Side-chain replacements in a minibinder against YesU

The binder covers a surface of YesU, an uncharacterized Bacillus subtilis protein, where largely nonpolar strands lie beside a short helix bearing glutamates and a phenylalanine. All structures and binding effects here are computed with a model, not measured.

Target sequence: MYKEGACLYRNPLRSKSDVKDWRMEGGGQISFDDHSLHLSHVQDEAHFVFWCPETFPDGIIVTWDFSPIEQPGLCMLFFAAAGIRGEDLFDPSLRKRTGTYPEYHSGDINALHLSYFRRKYAEERAFRTCNLRKSRGFHLAAMGADPLPSPDDADSPYRMKLIKDKGYVHFSINGLPILEWMDDGSTYGPVLTKGKIGFRQMAPMKAVYRDFAVHQAVRR

Starting binder, 67 residues: MSSSSALANNPENQKRIKELEETLKVLYELFVEAAIKKDMKKGKKLDPIIVPLKAILRKLKGEKDDD

Backbone model:
């Protein structure tokens, strides 16, 4: 239904220079090996969000290559993130964020957040789900089954694709549709539009990221 | 200092932890079934039951509550 239009941002994630302006919130640790971004943690329970500094418009397709390396843990993509009154996400008037999840869903920002590779807690990791939530307010918007194997069985990388166009959200892994949602702009407040994109991980997982890109979403 | 270690070491809390873990496993089984079937109404009814129980379990185990 959608195709990629103009390229708004491309980052191969191959070296430190590629992420020199990216912002780490929380205890994430960045390294590069084999020309790929490795995200891990500085200590136990050092969860984080690693933000692309660009502010993106509405009507986008986001792609990245994901390789799970170690579990347990959990991954998220935050998108359309901005202050609740429309502030730029990095506006100094916003409260300082430390990677602690409630700061992102119950604080002074709005964001959509998509979880995948939900393997942090023993009582849930066998159930393999993805969730889409809208914040502020921690509303469950959509859910789907997560097809990703454990790291030892992974045939990495996996091509992650997110479409966000007005109220519409769609997420796929290697072309397989996982979840989709149509925000009506009323039940959970106004449709979120422009904002930033960030990678969240929960320690102690390690993962590898490459080829992050944002294109205009063109409806066919 | 967190009291979470003291909570986790209490034998009565160990029993509560085990019971919550079994309860959450049942709830997650229902949640994933709803996700597979695209049953958003059931998923949205299960979420407000799961989330508070997860929070209690995290506190008893001395872990951060993070979804």
């Amino acid at each position: 239904m959608y195709k990629e239009g103009a390229c708004l941002y491309r980052n191969p994630l191959r070296s430190k220079s590629d992420v020199k302006d990216w912002r780490m919130e929380g205890g994430g640790q960045i390294s590069f090996d084999d020309h790929s971004l490795h995200l891990s943690h500085v200590q136990d329970e050092a969860h984080f969000v690693f933000w692309c500094p660009e502010t993106f418009p509405d009507g986008i397709i986001v792609t990245w290559d994901f390789s799970p390396i170690e579990q347990p843990g959990l991954c998220m993509l935050f998108f359309a993130a901005a202050g609740i009154r429309g502030e730029d996400l990095f506006d100094p008037s916003l409260r300082k964020r430390t990677g602690t999840y409630p700061e992102y869903h119950s604080g002074d920002i709005n964001a959509l957040h998509l979880s995948y590779f939900r393997r942090k807690y023993a009582e849930e990791r066998a159930f393999r789900t993805c969730n889409l939530r809208k914040s502020r307010g921690f509303h469950l918007a959509a859910m789907g089954a997560d097809p990703l194997p454990s790291p030892d069985d992974a045939d990495s990388p996996y091509r992650m694709k997110l479409i966000k166009d007005k109220g519409y959200v769609h997420f796929s892994i290697n072309g397989l549709p996982i979840l989709e949602w149509m925000d009506d702009g009323s039940t959970y407040g106004p449709v979120l539009t422009k904002g930033k994109i960030g990678f969240r991980q929960m320690a102690p997982m390690k993962a590898v990221y490459r080829d992050f890109a944002v294109h205009q979403a063109v409806r066919r | 200092m967190s009291s979470s270690s003291a909570l986790a070491n209490n034998p009565e809390n160990q029993k509560r932890i085990k019971e919550l873990e079994e309860t959450l496993k049942v709830l997650y089984e229902l949640f994933v079934e709803a996700a597979i079937k695209k049953d958003m109404k059931k998923g949205k009814k299960l979420d407000p039951i799961i989330v508070p129980l997860k929070a209690i379990l995290r506190k008893l185990k001395g872990e951060k509550d993070d979804d």

On binder helix 2, Tyr28, Phe31, Val32 and Ala35 cover a stretch running from target Glu123 past Phe127 to Met143. On helix 3, Asp47, Lys54 and Arg58 pair with target Arg133, Glu124 and Glu123, respectively. Each variant is made from, and compared with, the parent sequence, meaning the best design so far.

Variant 1, E29I with D67M, ranks about level with the parent sequence. Binder Ile29 touches target Phe127 as the glutamate does. In the binder's tail, Met67 trades a salt bridge to target Arg118 for a backbone hydrogen bond to target His105, with no evident net benefit.

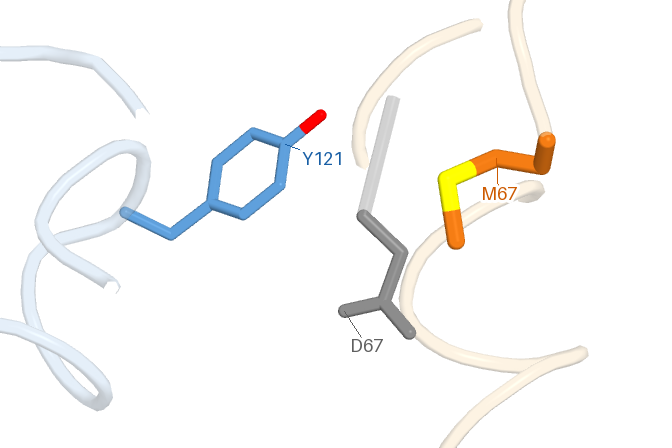
D67M near target Tyr121, with the old binder laid onto the new pose, the old side chain gray, the new one orange and the target blue. Here and below, any dashes link polar atoms that lie close in one sampled model; the discussion ignores those that don't recur across predictions.

Variant 2 combines Y28G, D47W and D66Q, and predicted binding is much weaker. The replacements remove a ring lying against the target helix and the charges that pair with target Arg133 and Arg200. No reliable pose emerges, and the individual effects cannot be separated.

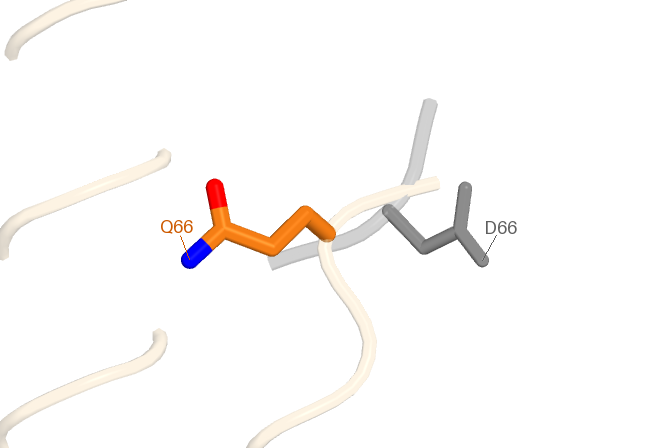
D66Q, with the old binder overlaid on the new pose and no target residue close enough to draw.

Variant 3, K44V, leaves predicted binding essentially unchanged. On binder helix 3, lysine rests against target Leu140 and Ala141, while valine only grazes Leu140 and Tyr188. The lysine's packing seems dispensable.

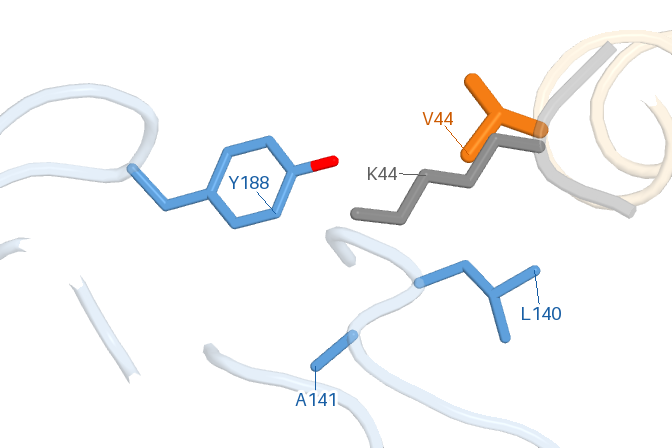
K44V with target Leu140, Ala141 and Tyr188.

Variant 4, F31L, is expected to be a much weaker binder. Binder Phe31 sits against target Thr129, Asn131, Leu140 and Met143, and with leucine the binder cannot be placed with confidence. This patch probably needs the breadth of a flat ring, beyond nonpolar character alone.

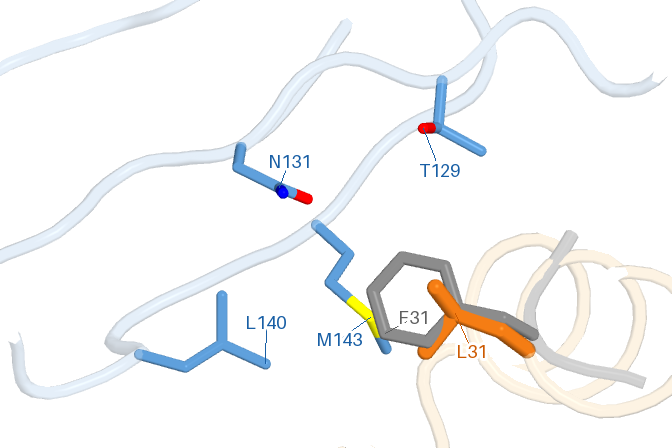
F31L with target Thr129, Asn131, Leu140 and Met143.

Variant 5, Y28V with D66Q, ranks lower. Valine cannot make the tyrosine's hydrogen bond to target Glu124, and glutamine lacks the charge that pairs with target Arg200. Either loss might matter, but the new pose is uncertain.

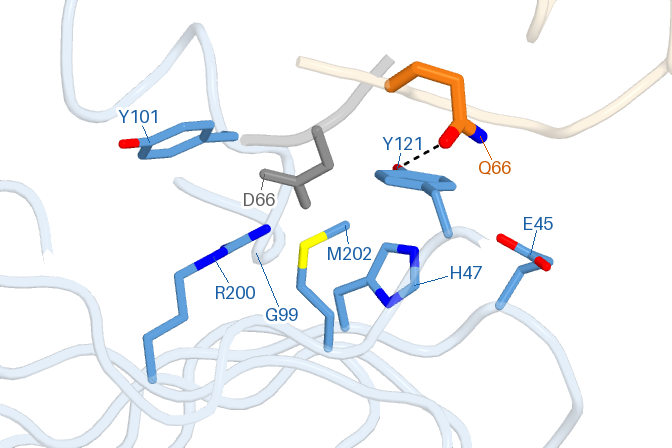
D66Q with target residues including Tyr101, Tyr121 and Arg200.

With L24K and G43W in variant 6, predicted binding is weaker. In the parent sequence, Leu24 touches target Glu123, and Gly43 on helix 3 skims target Leu140 and Met143. Tryptophan may crowd that spot, though there is no dependable pose to confirm it.

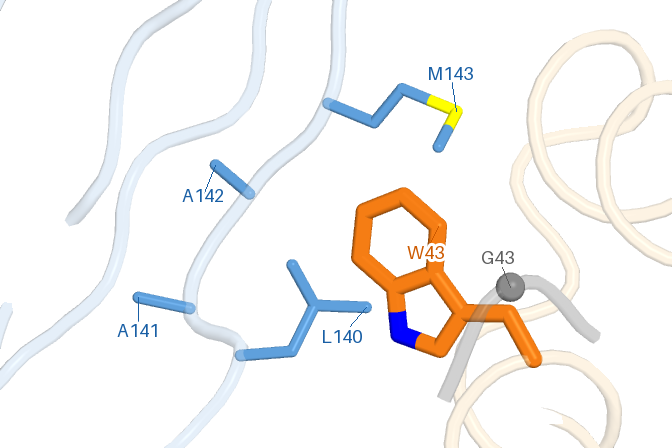
G43W with target Leu140, Ala141, Ala142 and Met143.

Variant 7, V32H, is expected to be a much stronger binder. Histidine keeps the valine's contacts with target Phe127 and Thr129, reaches target Arg128 and hydrogen-bonds to its backbone. A ring that both packs and satisfies a backbone polar group plausibly explains the gain. Binder Lys38 also picks up a hydrogen bond to the backbone of target Ile178. V32H is carried forward.

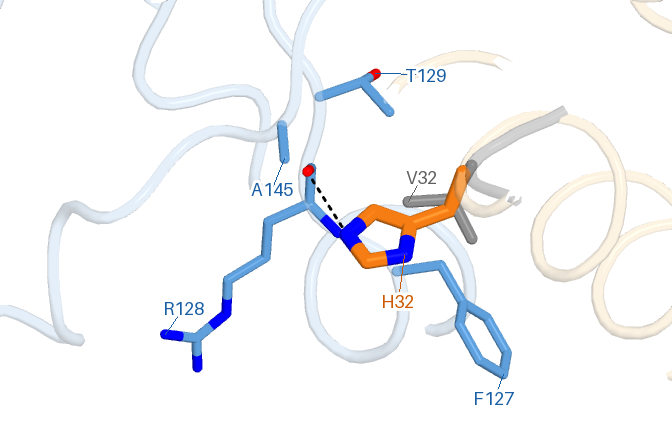
V32H with target Phe127, Arg128, Thr129 and Ala145.

Variant 8 carries K25I, Y28G and D67G and ranks about the same. Binder Ile25 adds contact with target Glu123, while Gly28 gives up most of the tyrosine's packing. Binder Gly67 holds target Arg200 by a backbone hydrogen bond instead of a salt bridge. Gains and losses may cancel, and the parent sequence stays.

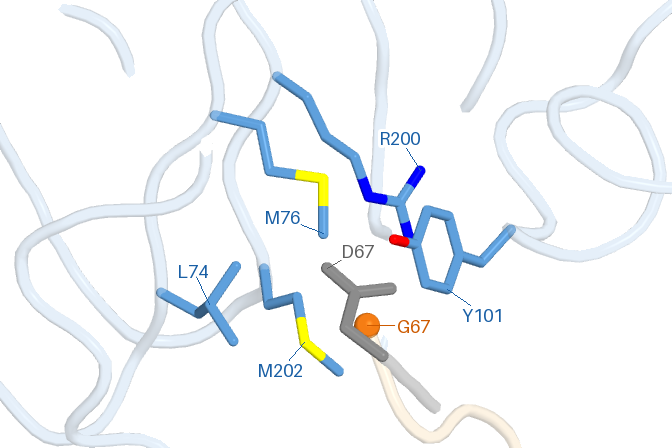
D67G with target Leu74, Met76, Tyr101, Arg200 and Met202.

For variant 9, with K25I, K44Q and D67G, predicted binding is stronger. Binder Ile25 covers target Glu123 as well as Phe127. Binder Gln44 keeps the hydrogen bond that lysine now makes to target Tyr188 and adds one to the backbone of target Leu140, while Gly67 loses most of the aspartate's contacts. The amide, able to donate and accept hydrogen bonds, may help, but its effect is not isolated. All three replacements enter the parent sequence.

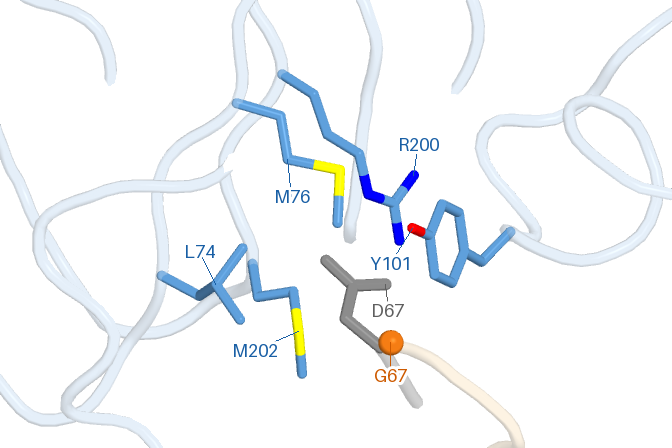
D67G beside target residues including Leu74, Tyr101 and Met202.

Variant 10, with A35Y, G62R and E63Y, ranks far lower. Binder Ala35 fits closely against target Met143 and Gly144, where tyrosine may lack room. The other replacements alter a binder loop that meets target Glu45 and Tyr121. With no trustworthy pose, the cause remains open.

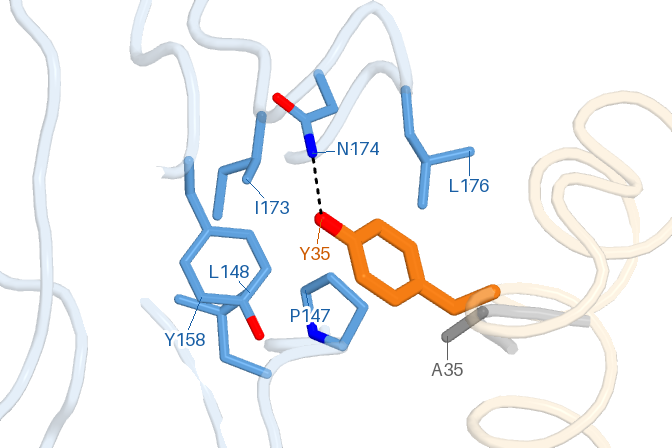
A35Y near target Pro147, Leu148 and Tyr158, with the old binder overlaid on the new pose.

Predicted binding is weaker for variant 11, L24N. Both side chains reach target Glu123 from helix 2, but neighboring binder Ile25 loses its contact with that glutamate. Leucine may suit the glutamate's nonpolar stem better than a polar side chain does.

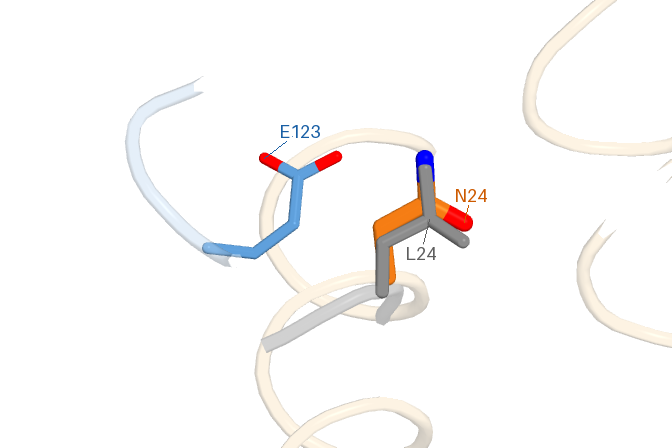
L24N with target Glu123.

Variant 12, combining D47W, R58K and G62A, is expected to be a far weaker binder. Tryptophan cannot form the salt bridge to target Arg133, lysine replaces the arginine lying on target Tyr121, and alanine restricts the binder loop near target Glu45. The pose is unresolved. Both variants containing D47W fall steeply, which casts suspicion on it without isolating it.

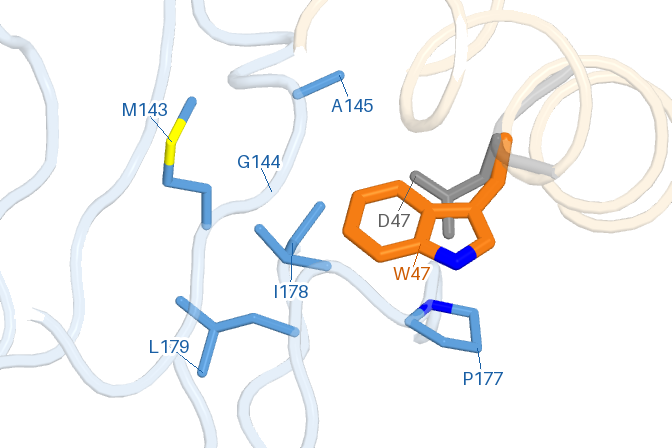
D47W near target Met143, Pro177 and Ile178, with the old binder overlaid on the new pose.

Variant 13 brings Y28G, K64D and G67D, with little change in predicted binding. Binder Asp64 gains a hydrogen bond to target His47 but sits near the like-charged target Glu45. Binder Asp67 pairs with target Arg133, while Gly28 only brushes target Phe127. The added tail contacts yield no net advantage.

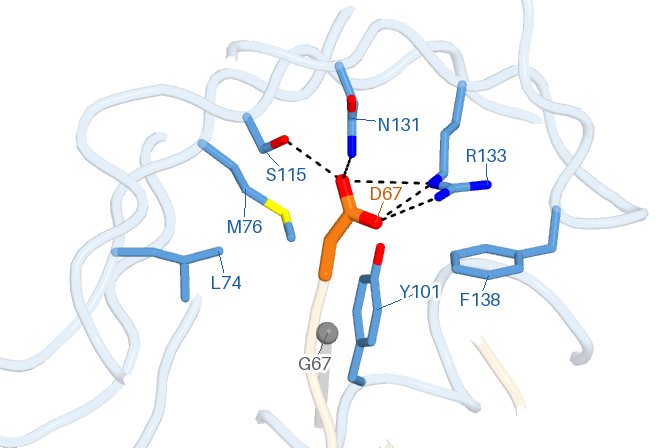
G67D with target residues including Tyr101, Ser115, Asn131 and Arg133.

Variant 14, K64D alone, also ranks level with the parent sequence. Lysine's backbone hydrogen bond to target Glu45 gives way to bonds with target His47 and Tyr121. Repulsion between the aspartate and Glu45 may offset them.

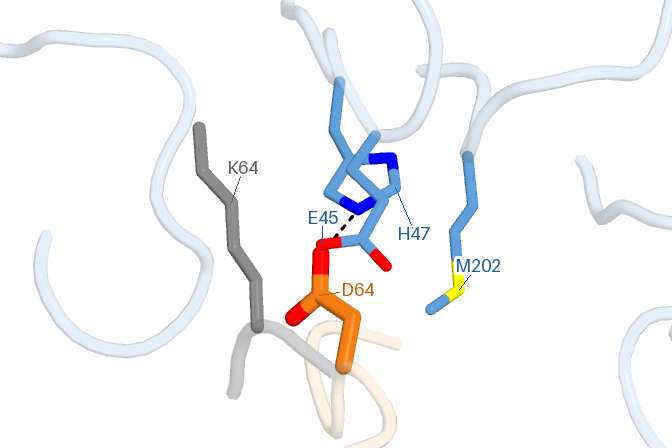
K64D with target Glu45, His47 and Met202.

In variant 15, R58F, predicted binding is much weaker. Binder Arg58 lies on target Tyr121, whereas phenylalanine meets target Glu123 and the binder adopts a different pose. A long, positive side chain probably helps position helix 3 beside this acidic part of the target.

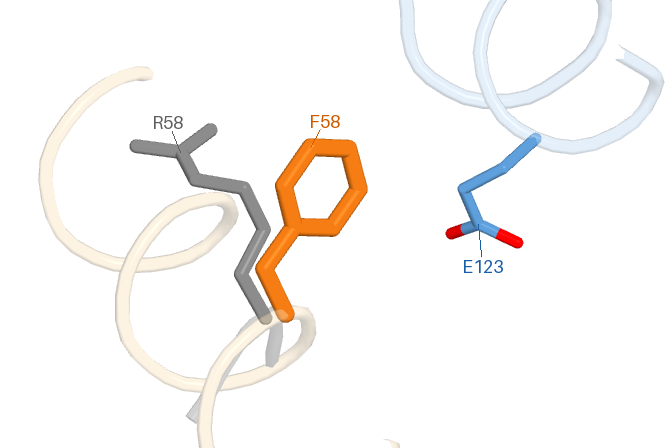
R58F near target Glu123, with the old binder overlaid on the new pose.

Variant 16, Y28H with E29K, ranks lower. Binder His28 keeps contact with target Glu123 and Phe127 but loses Glu124, and binder Lys29 still touches Phe127. Glycine at position 28 sheds more contact in variants that hold their rank, so the contacts do not explain this drop.

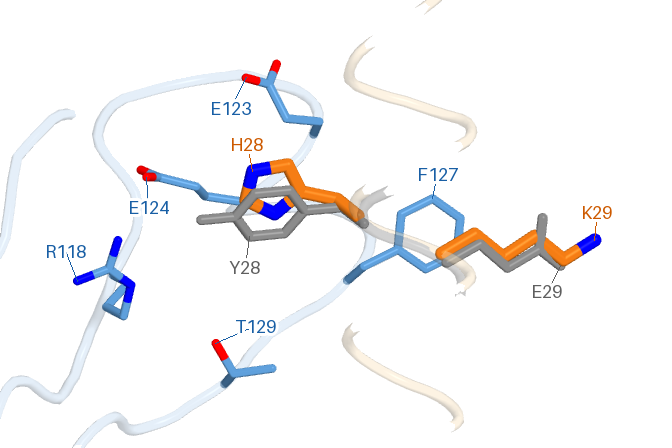
Y28H and E29K with target residues including Glu123, Glu124 and Phe127.

Variant 17, R16L with Y28G, ranks slightly higher. Position 16 on binder helix 2 has no steady target contact with either side chain. As the tyrosine goes, binder Phe31 gains contact with target Phe127 and binder Ile25 with target Ala126, so the helix may settle a little differently. The small gain could come from either replacement, and both are kept.

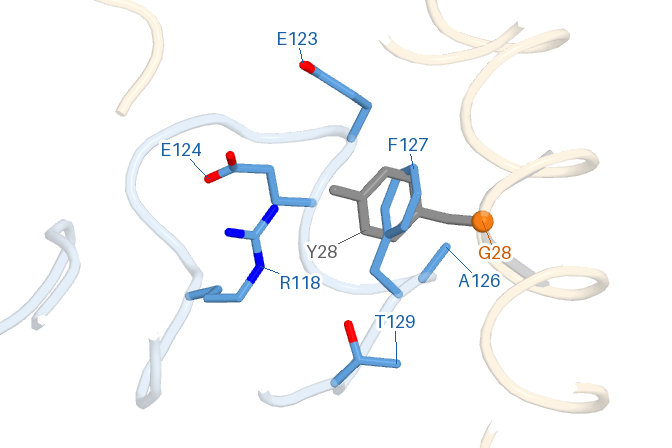
Y28G with target residues including Glu123, Ala126 and Phe127.

Variant 18, with G28Y, E29A and F31Y, is expected to be a weaker binder. Binder Tyr28 regains its packing on the target helix, and Ala29 touches target Phe127. Binder Tyr31 hydrogen-bonds to target Asn131 but no longer reaches Phe127. Placing a hydroxyl in this largely nonpolar patch may be costly, although the other replacements could contribute.

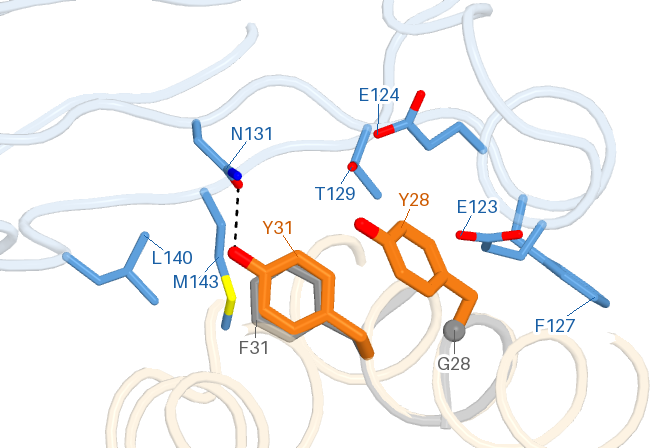
F31Y and G28Y with target residues including Phe127, Asn131 and Met143.

The best design overall is variant 17, which carries R16L, K25I, Y28G, V32H, K44Q and D67G. Its predicted binding is much stronger than that of the start, and its interface is modelled with confidence.

Final binder: MSSSSALANNPENQKLIKELEETLIVLGELFHEAAIKKDMKKGQKLDPIIVPLKAILRKLKGEKDDG

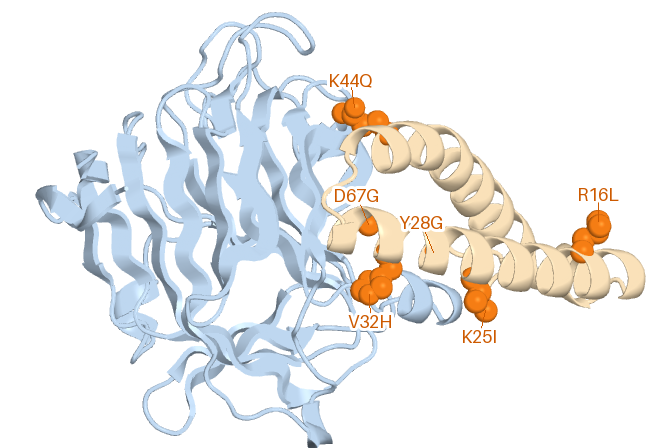
The final complex, with the target pale blue, the binder pale orange and side chains that differ from the start as orange spheres.

The predictions favor a binder centered on phenylalanine at position 31, over target Thr129, Asn131, Leu140 and Met143, and histidine at 32, hydrogen-bonded to the backbone of target Phe127 and Arg128. Single replacements also support leucine at 24 and arginine at 58, both beside target Glu123. Evidence from combined replacements is less direct, but points to isoleucine at 25, small residues at 35 and 43, glutamine at 44 and an aspartate at 47 facing target Arg133. With His32 present, binder position 28 can do without a side chain, and extra tail contacts at 64 and 67 bring no clear benefit. The predictions argue against leucine at 31, asparagine at 24 and phenylalanine at 58, and more tentatively against tyrosine at 31 and bulky rings at 35, 43 or 47.